# Mutations in a nanobody designed against a pilus formation protein

The target is a pilus formation protein N-terminal domain-containing protein from Burkholderiales.

Target sequence: MNRVLRTNSMRSASFRLGLAMLLCWMSAGMAQAQLQRLFPSGSLKGMASFGSWPDITINCVPYTLGPGVRVLDAEQRVVLTGQLPGLESAVVFLRDASGSVFRVWLVSPKDPSLATVPNAASNCGFGAG

Starting nanobody, numbered sequentially rather than by an antibody scheme: QVQLQESGGGLVQAGGSLRVSCAASGRQSNKVPIAWFRQAPGKEREFLAAMLSGYYTQYGDSVRGRFTISRDYAKNSVDLQLDGLRPEDTAVYYCAAGPNFYGKLLTDNGDYWGQGTQVTVSS

In silico complex, binder last:
Amino acid sequence: MNRVLRTNSMRSASFRLGLAMLLCWMSAGMAQAQLQRLFPSGSLKGMASFGSWPDITINCVPYTLGPGVRVLDAEQRVVLTGQLPGLESAVVFLRDASGSVFRVWLVSPKDPSLATVPNAASNCGFGAG
Amino acid sequence: QVQLQESGGGLVQAGGSLRVSCAASGRQSNKVPIAWFRQAPGKEREFLAAMLSGYYTQYGDSVRGRFTISRDYAKNSVDLQLDGLRPEDTAVYYCAAGPNFYGKLLTDNGDYWGQGTQVTVSS
Repeated sequence: MNRVLRTNSMRSASFRLGLAMLLCWMSAGMAQAQLQRLFPSGSLKGMASFGSWPDITINCVPYTLGPGVRVLDAEQRVVLTGQLPGLESAVVFLRDASGSVFRVWLVSPKDPSLATVPNAASNCGFGAG
Repeated sequence: QVQLQESGGGLVQAGGSLRVSCAASGRQSNKVPIAWFRQAPGKEREFLAAMLSGYYTQYGDSVRGRFTISRDYAKNSVDLQLDGLRPEDTAVYYCAAGPNFYGKLLTDNGDYWGQGTQVTVSS
């Protein structure tokens, strides 16, 4: 079994050109590798104002917090229900089948992960107070 | 340690507006929760508003819709805009810093307080 590999100089030139182009921009591809937070399907975003339990408004539209709701702050800590009244924040939220809010994330309005989250309906620009 | 200095108090007519400022200094003073309280003579200290982070806040029921808390990064201060002032808003206004997460800041030995600024609202 005596195979001797022989290089053909004509094909080597074409092969070198293709490899050089591949190596030129490896650094550009690495600069776009960013981790982004994903929110569950059905999540919406808006500006929330927590009222007296169980009241919450988001984009000036009233919602109800469900009894098992979890509200998470920016450090992923649970905000207790007794701590919610008067809190105002940008949020991502998720409703259950009854329409009650059962998950809320307090977020920075400039969080790049919000780009994939649809806006909640707004009532702020028309008759909202 | 965080050090707090209130300013911006004074005399104002009913229905008027005033802006009080809480200048913060010390290590990480721009990252601690800062809240505004007020106290009138013979009354208990009342929670008004808190800046819990750079993007979420909390308000007391009595002032919701009239007072607005904000951070001024150029002055390293937490400001309270007082709108629609009434004579019953007359008080000494204090700022405080502490690890309170939500609701009013509860006093303990770890909290830092300013000396206060007087707001007087004439009828």

All structures and binding outcomes described here are computed predictions, not measurements.

## Y55E+Y102V

In the starting binder, Tyr55 of CDR2 rests on target Val107, Ser108 and Pro109. Tyr102 of CDR3 hydrogen-bonds to target Asp73 and also contacts Val79, Gln83 and Leu87. With Y55E+Y102V, predicted binding comes out far weaker than for this parent. The variant has no reliable bound position. Losing two rings from partly nonpolar patches is a plausible cause, though their effects cannot be separated.

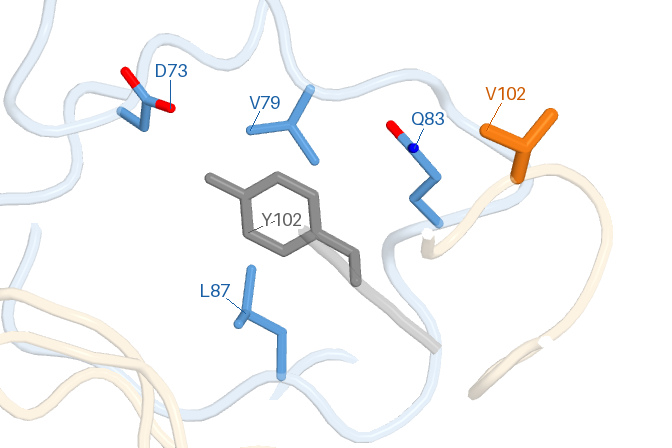
Y102V on the parent's pose, with the old side chain gray, the new one orange, and target Asp73, Val79, Gln83 and Leu87 blue. Dashes in these pictures mark polar contacts in a single prediction; some don't hold up in repeat predictions, and the text doesn't count them.

## F101Y

This mutation adds a hydroxyl to binder Phe101, a CDR3 residue that lies against target Arg77. The prediction is a large regression from the parent. No dependable complex emerges, and the contacts do not explain why so small a change costs so much in this background.

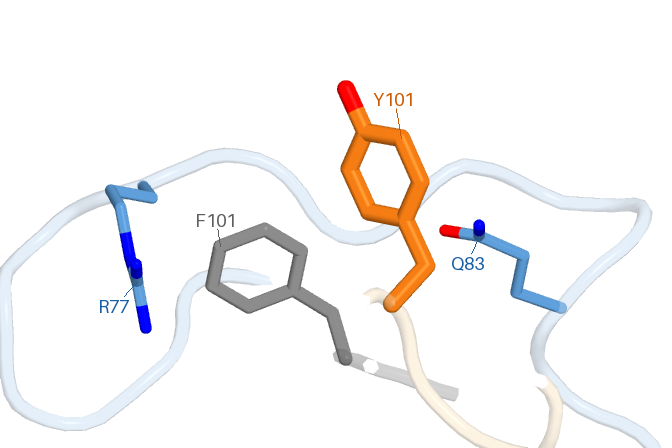
F101Y with target Arg77 and Gln83.

## K104E

Binder Lys104, in CDR3, makes no lasting contact with the target. Were the parent to take on K104E, the expected result would be a large loss of binding. The variant's placement is uncertain. Charge reversal might alter the loop's conformation, but no direct contact accounts for the result.

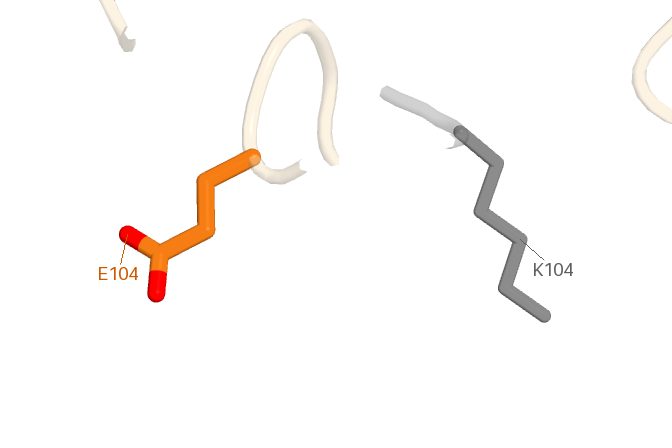
K104E on the parent's pose, with no target residue near enough to draw.

## Y56R

Arginine replaces binder Tyr56, which reaches from CDR2 to target Asp73, Ser89 and Leu106. The mutation severely impairs predicted binding. No trustworthy geometry remains, despite the possibility of pairing with Asp73. A charged group probably suits the nonpolar surface of Leu106 poorly.

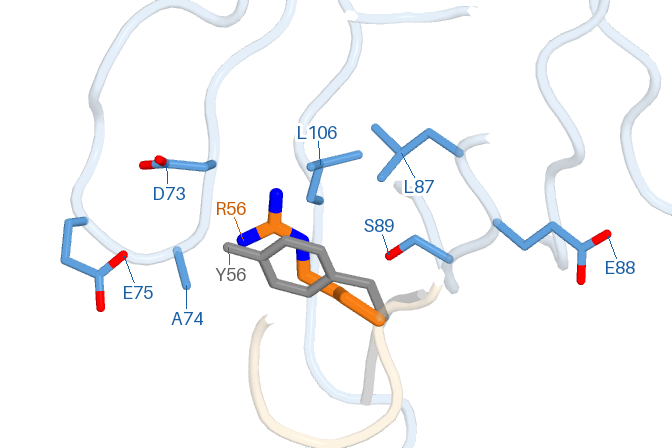
Y56R on the parent's pose, among target residues including Asp73, Ser89 and Leu106.

## Y55Q+Y56Q

Glutamines replace binder Tyr55 and Tyr56, which together cover target Asp73, Ser89 and Leu106 through Pro109. According to the structural model, the pair greatly decreases binding. The new contacts cannot be assigned. Glutamine can hydrogen-bond but lacks a broad nonpolar face, so lost packing at either position may be responsible.

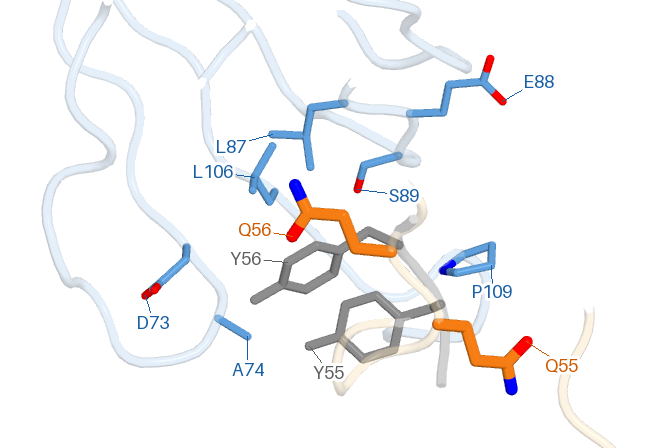
Y55Q+Y56Q on the parent's pose, near target Asp73, Ser89, Leu106 and Pro109.

## Y55H+F101Q

This variant shrinks the ring of binder Tyr55, beside target Val107 to Pro109, and removes that of binder Phe101, beside target Arg77. One would expect it to bind much more weakly than the parent. It finds no well-defined position on the target. Both loops lose hydrophobic surface, and either change could contribute.

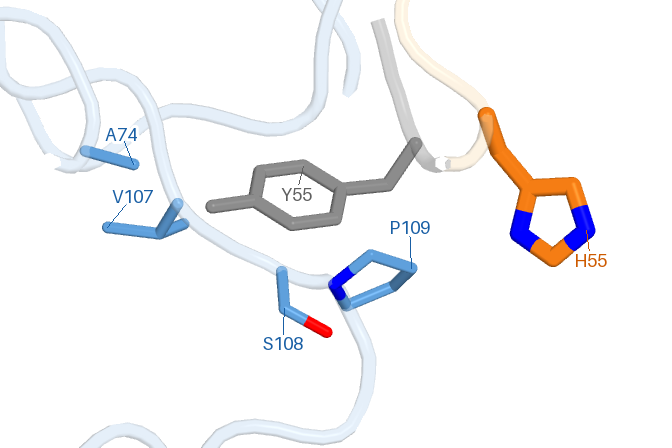
Y55H on the parent's pose, with target Ala74, Val107, Ser108 and Pro109.

## Y55L+Q58L

Binder Gln58, in CDR2, hydrogen-bonds to the backbone of target Gln83 and Pro85 and lies against Gly86 and Leu87. With leucine replacing both it and binder Tyr55, the partner of target Val107 to Pro109, computed binding comes out far weaker than for the parent. The bound arrangement is unresolved. A leucine side chain cannot make glutamine's hydrogen bonds, which may explain part of the loss.

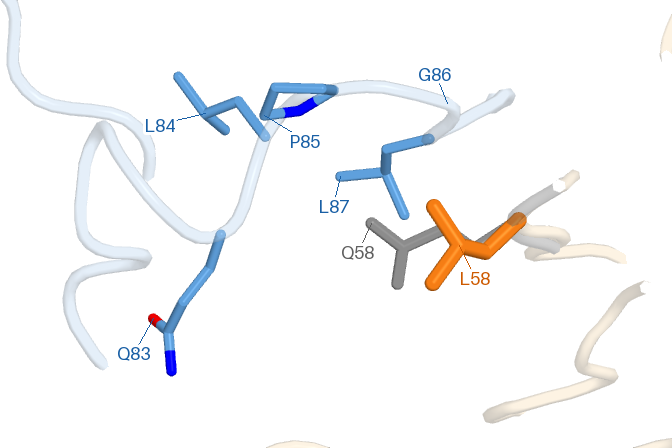
Q58L on the parent's pose, alongside target Gln83 through Leu87.

## L52F+Y55H

Binder Leu52, in CDR2, only grazes target Leu87, while binder Tyr55 covers the target's Val107 to Pro109 loop. L52F+Y55H registers as a large predicted regression from the parent. Without a credible complex, crowding by phenylalanine cannot be distinguished from poorer packing by histidine.

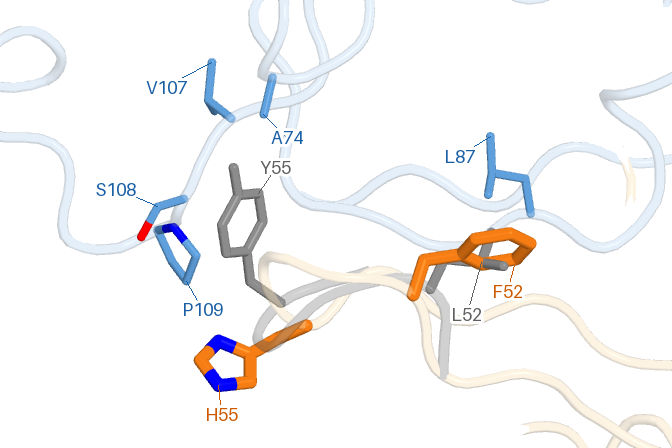
L52F+Y55H on the parent's pose, with target Ala74, Leu87 and Val107 through Pro109.

## Y55G+F101Y

Y55G removes the binder side chain that meets target Val107 to Pro109, and F101Y modifies the ring beside target Arg77. Were the binder to take on both, the modelled result would be a severe loss of binding. No clear interface is obtained. F101Y alone is already costly in this parent, so glycine's share is unknown.

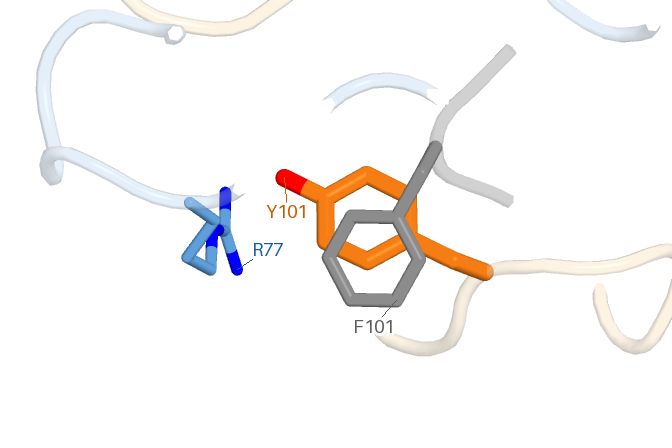
F101Y on the parent's pose, next to target Arg77.

## Q58K

Lysine replaces the amide through which binder Gln58 engages the backbone of target Gln83 and Pro85. The mutation impairs predicted binding, though less severely than the preceding ones. Its contacts are uncertain. Lysine is long and can donate hydrogen bonds, but it probably reproduces the amide's geometry poorly.

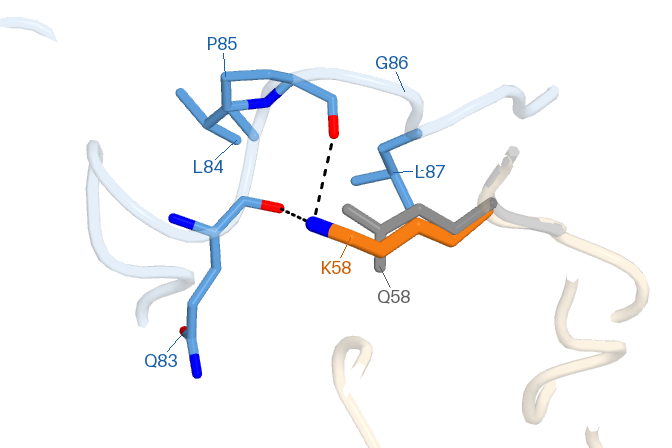
Q58K with target Gln83 through Leu87.

## Q58V

Here binder Gln58, with its two hydrogen-bond partners in the target backbone, becomes a short, branched valine. This variant is expected to bind far more weakly than the parent. It cannot be placed reliably. Valine has neither reach nor a polar tip, and the comparison with lysine suggests that these features matter here.

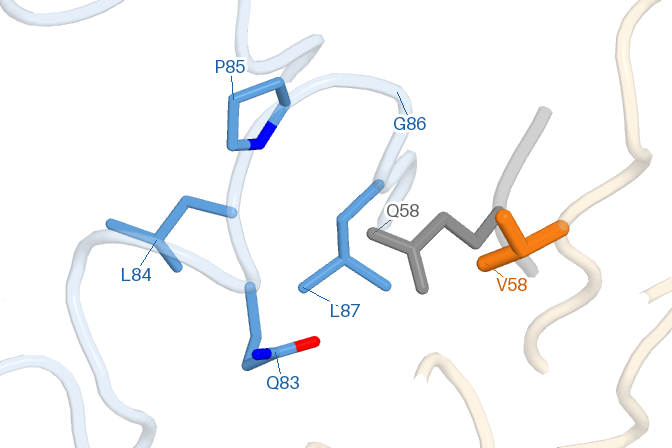
Q58V beside target Gln83, Leu84, Pro85, Gly86 and Leu87.

## L52R+Y102K

Positive charges replace binder Leu52, at the edge of target Leu87, and binder Tyr102, which bonds to target Asp73 and covers Val79, Gln83 and Leu87. With both mutations, predicted binding comes out much weaker than for the parent. No stable placement is found. Removing the tyrosine with nothing to fill its site may be the cause, although binder Arg52 could also contribute.

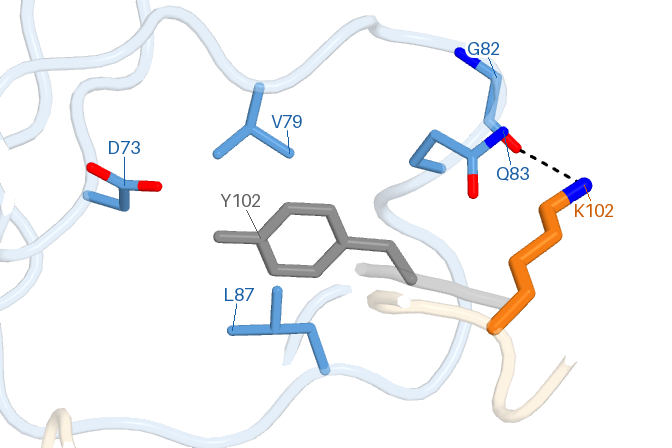
Y102K with target Asp73, Val79, Gly82, Gln83 and Leu87.

## T57R

Binder Thr57, in CDR2, forms a backbone-to-backbone hydrogen bond with Glu88 in a target strand. T57R is a predicted improvement on the parent. Arg57 keeps that bond and adds a salt bridge to Glu88. The likely benefit is that a long, positive side chain reaches the carboxylate without disturbing the main-chain pairing. This variant replaces the starting design as the parent.

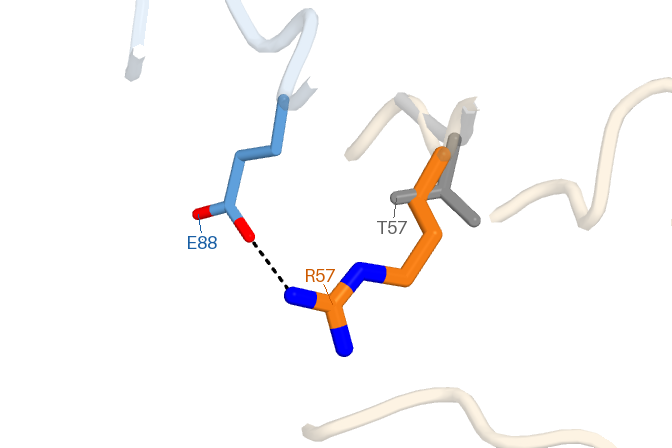
T57R with target Glu88.

## Q58K+G103L

Binder Gln58 still bonds to the backbone of target Gln83 and Pro85, and Gly103 of CDR3 brushes target Gln83. Were the new parent to take on Q58K+G103L, the computed result would be a large loss of binding. The complex is poorly defined. Q58K is unfavorable alone in the starting design, and leucine may add crowding or restrict a loop that glycine keeps flexible.

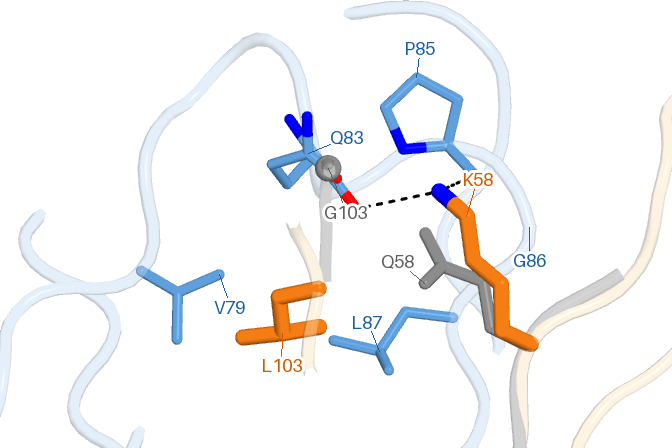
Q58K+G103L with target Val79, Gln83, Pro85, Gly86 and Leu87.

## Y56I+F101Y

In the T57R parent, binder Tyr56 touches target Ser89 and Leu106, while binder Phe101 has no persistent partner. According to the structural model, Y56I+F101Y increases binding, and both mutations are carried forward.

Ile56 keeps the contact with target Leu106, and binder Tyr55 gains one with target Val107. Tyr101 makes no steady contact. Isoleucine plausibly suits Leu106 better than the arginine or glutamine tried earlier, which suggests that position 56 needs nonpolar surface more than a ring. Neither mutation is tested alone in this parent, so the gain belongs to the pair.

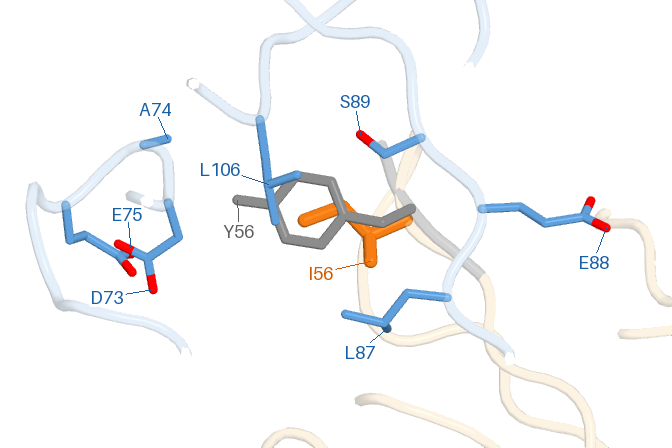
Y56I among target residues including Asp73, Ser89 and Leu106.

## Y102K+K104E

Binder Tyr102 hydrogen-bonds to target Asp73, covers Val79, Gln83 and Leu87, and now also has a backbone hydrogen bond with Gln83. Binder Lys104 remains without a regular partner. Y102K+K104E is notable because it improves predicted binding, although each mutation appears in an earlier unfavorable variant. It becomes the parent.

Lys102 touches only target Gln83. Binder Tyr101 takes over the vacated site, lying against Val79, Gln83 and Leu87 and hydrogen-bonding to Asp73. This handover may explain the contrast with L52R+Y102K, where Phe101 has no hydroxyl to offer Asp73. Glu104 makes no lasting target contact. It might offset the new charge in the loop, but its role is not isolated.

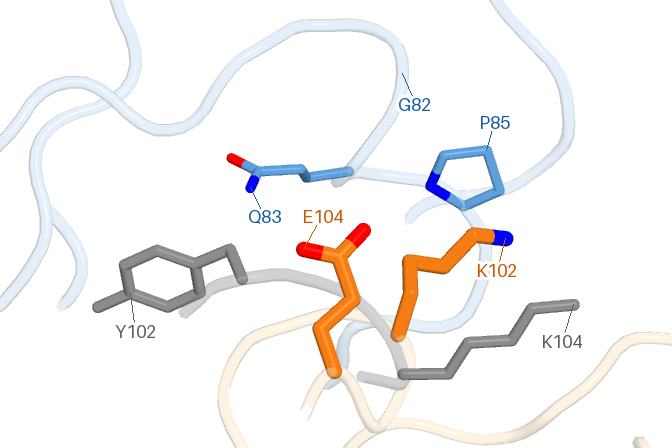
Y102K+K104E with target Gly82, Gln83 and Pro85, the earlier binder overlaid on the variant's pose.

## L52I+Y101R

Binder Leu52 makes marginal contact with target Leu87, and binder Tyr101 occupies the site formed by target Asp73, Val79, Gln83 and Leu87. One would expect the L52I+Y101R variant to bind far more weakly than the parent. Ile52 still grazes Leu87, whereas Arg101 holds none of the tyrosine's contacts. Loss of the ring and its hydrogen bond is therefore the likelier cause, though the mutations are only tested together.

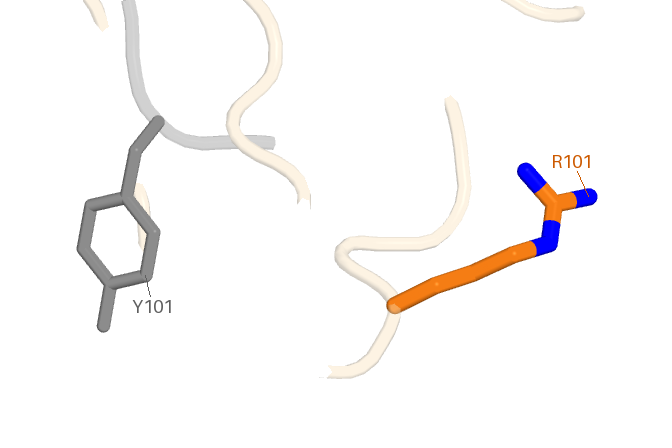
Y101R with the earlier binder overlaid on the variant's pose and no target residue close enough to draw.

## T57R+Y56I+F101Y+Y102K+K104E

The best design overall carries these five mutations. Its predicted binding is far stronger than that of the starting nanobody, and its interface is modelled with moderate confidence.

Final sequence: QVQLQESGGGLVQAGGSLRVSCAASGRQSNKVPIAWFRQAPGKEREFLAAMLSGYIRQYGDSVRGRFTISRDYAKNSVDLQLDGLRPEDTAVYYCAAGPNYKGELLTDNGDYWGQGTQVTVSS

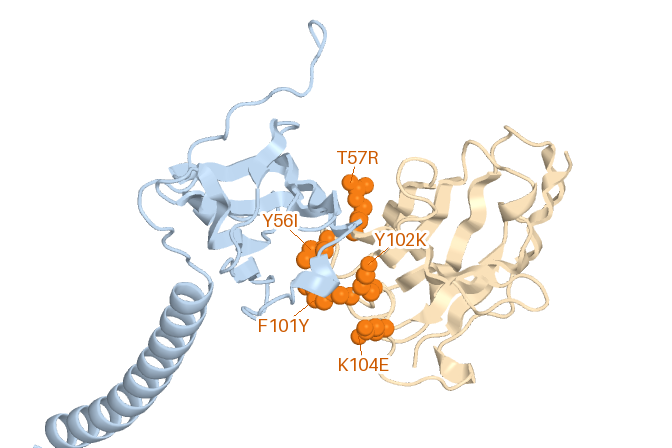
The whole final complex, with the target pale blue, the binder pale orange and the side chains that differ from the start as orange spheres.

## What the predictions favor

CDR2 carries most of the modelled interface. The backbones of binder residues 57 and 59 pair with target Glu88 and Gly86, and binder Tyr59, never varied, also rests on Glu88. The predictions favor arginine at binder position 57 for a salt bridge to Glu88, glutamine at 58 for hydrogen bonds to the target backbone, and a nonpolar side chain such as isoleucine at 56 against target Leu106. They also favor keeping binder Tyr55 on target Val107 to Pro109, although every replacement there comes with a second mutation.

In CDR3, the predictions favor one tyrosine that bonds to target Asp73 while covering Val79, Gln83 and Leu87. It can come from binder position 102 or 101, and Lys102 with Glu104 is favorable only in the background where Tyr101 fills that role. The changes to avoid are leaving this site without a tyrosine, placing arginine or glutamine at binder position 56, and replacing binder Gln58. CDR3 mutations depend strongly on their surroundings, so one that lowers predicted binding in one parent can be worth retesting in another.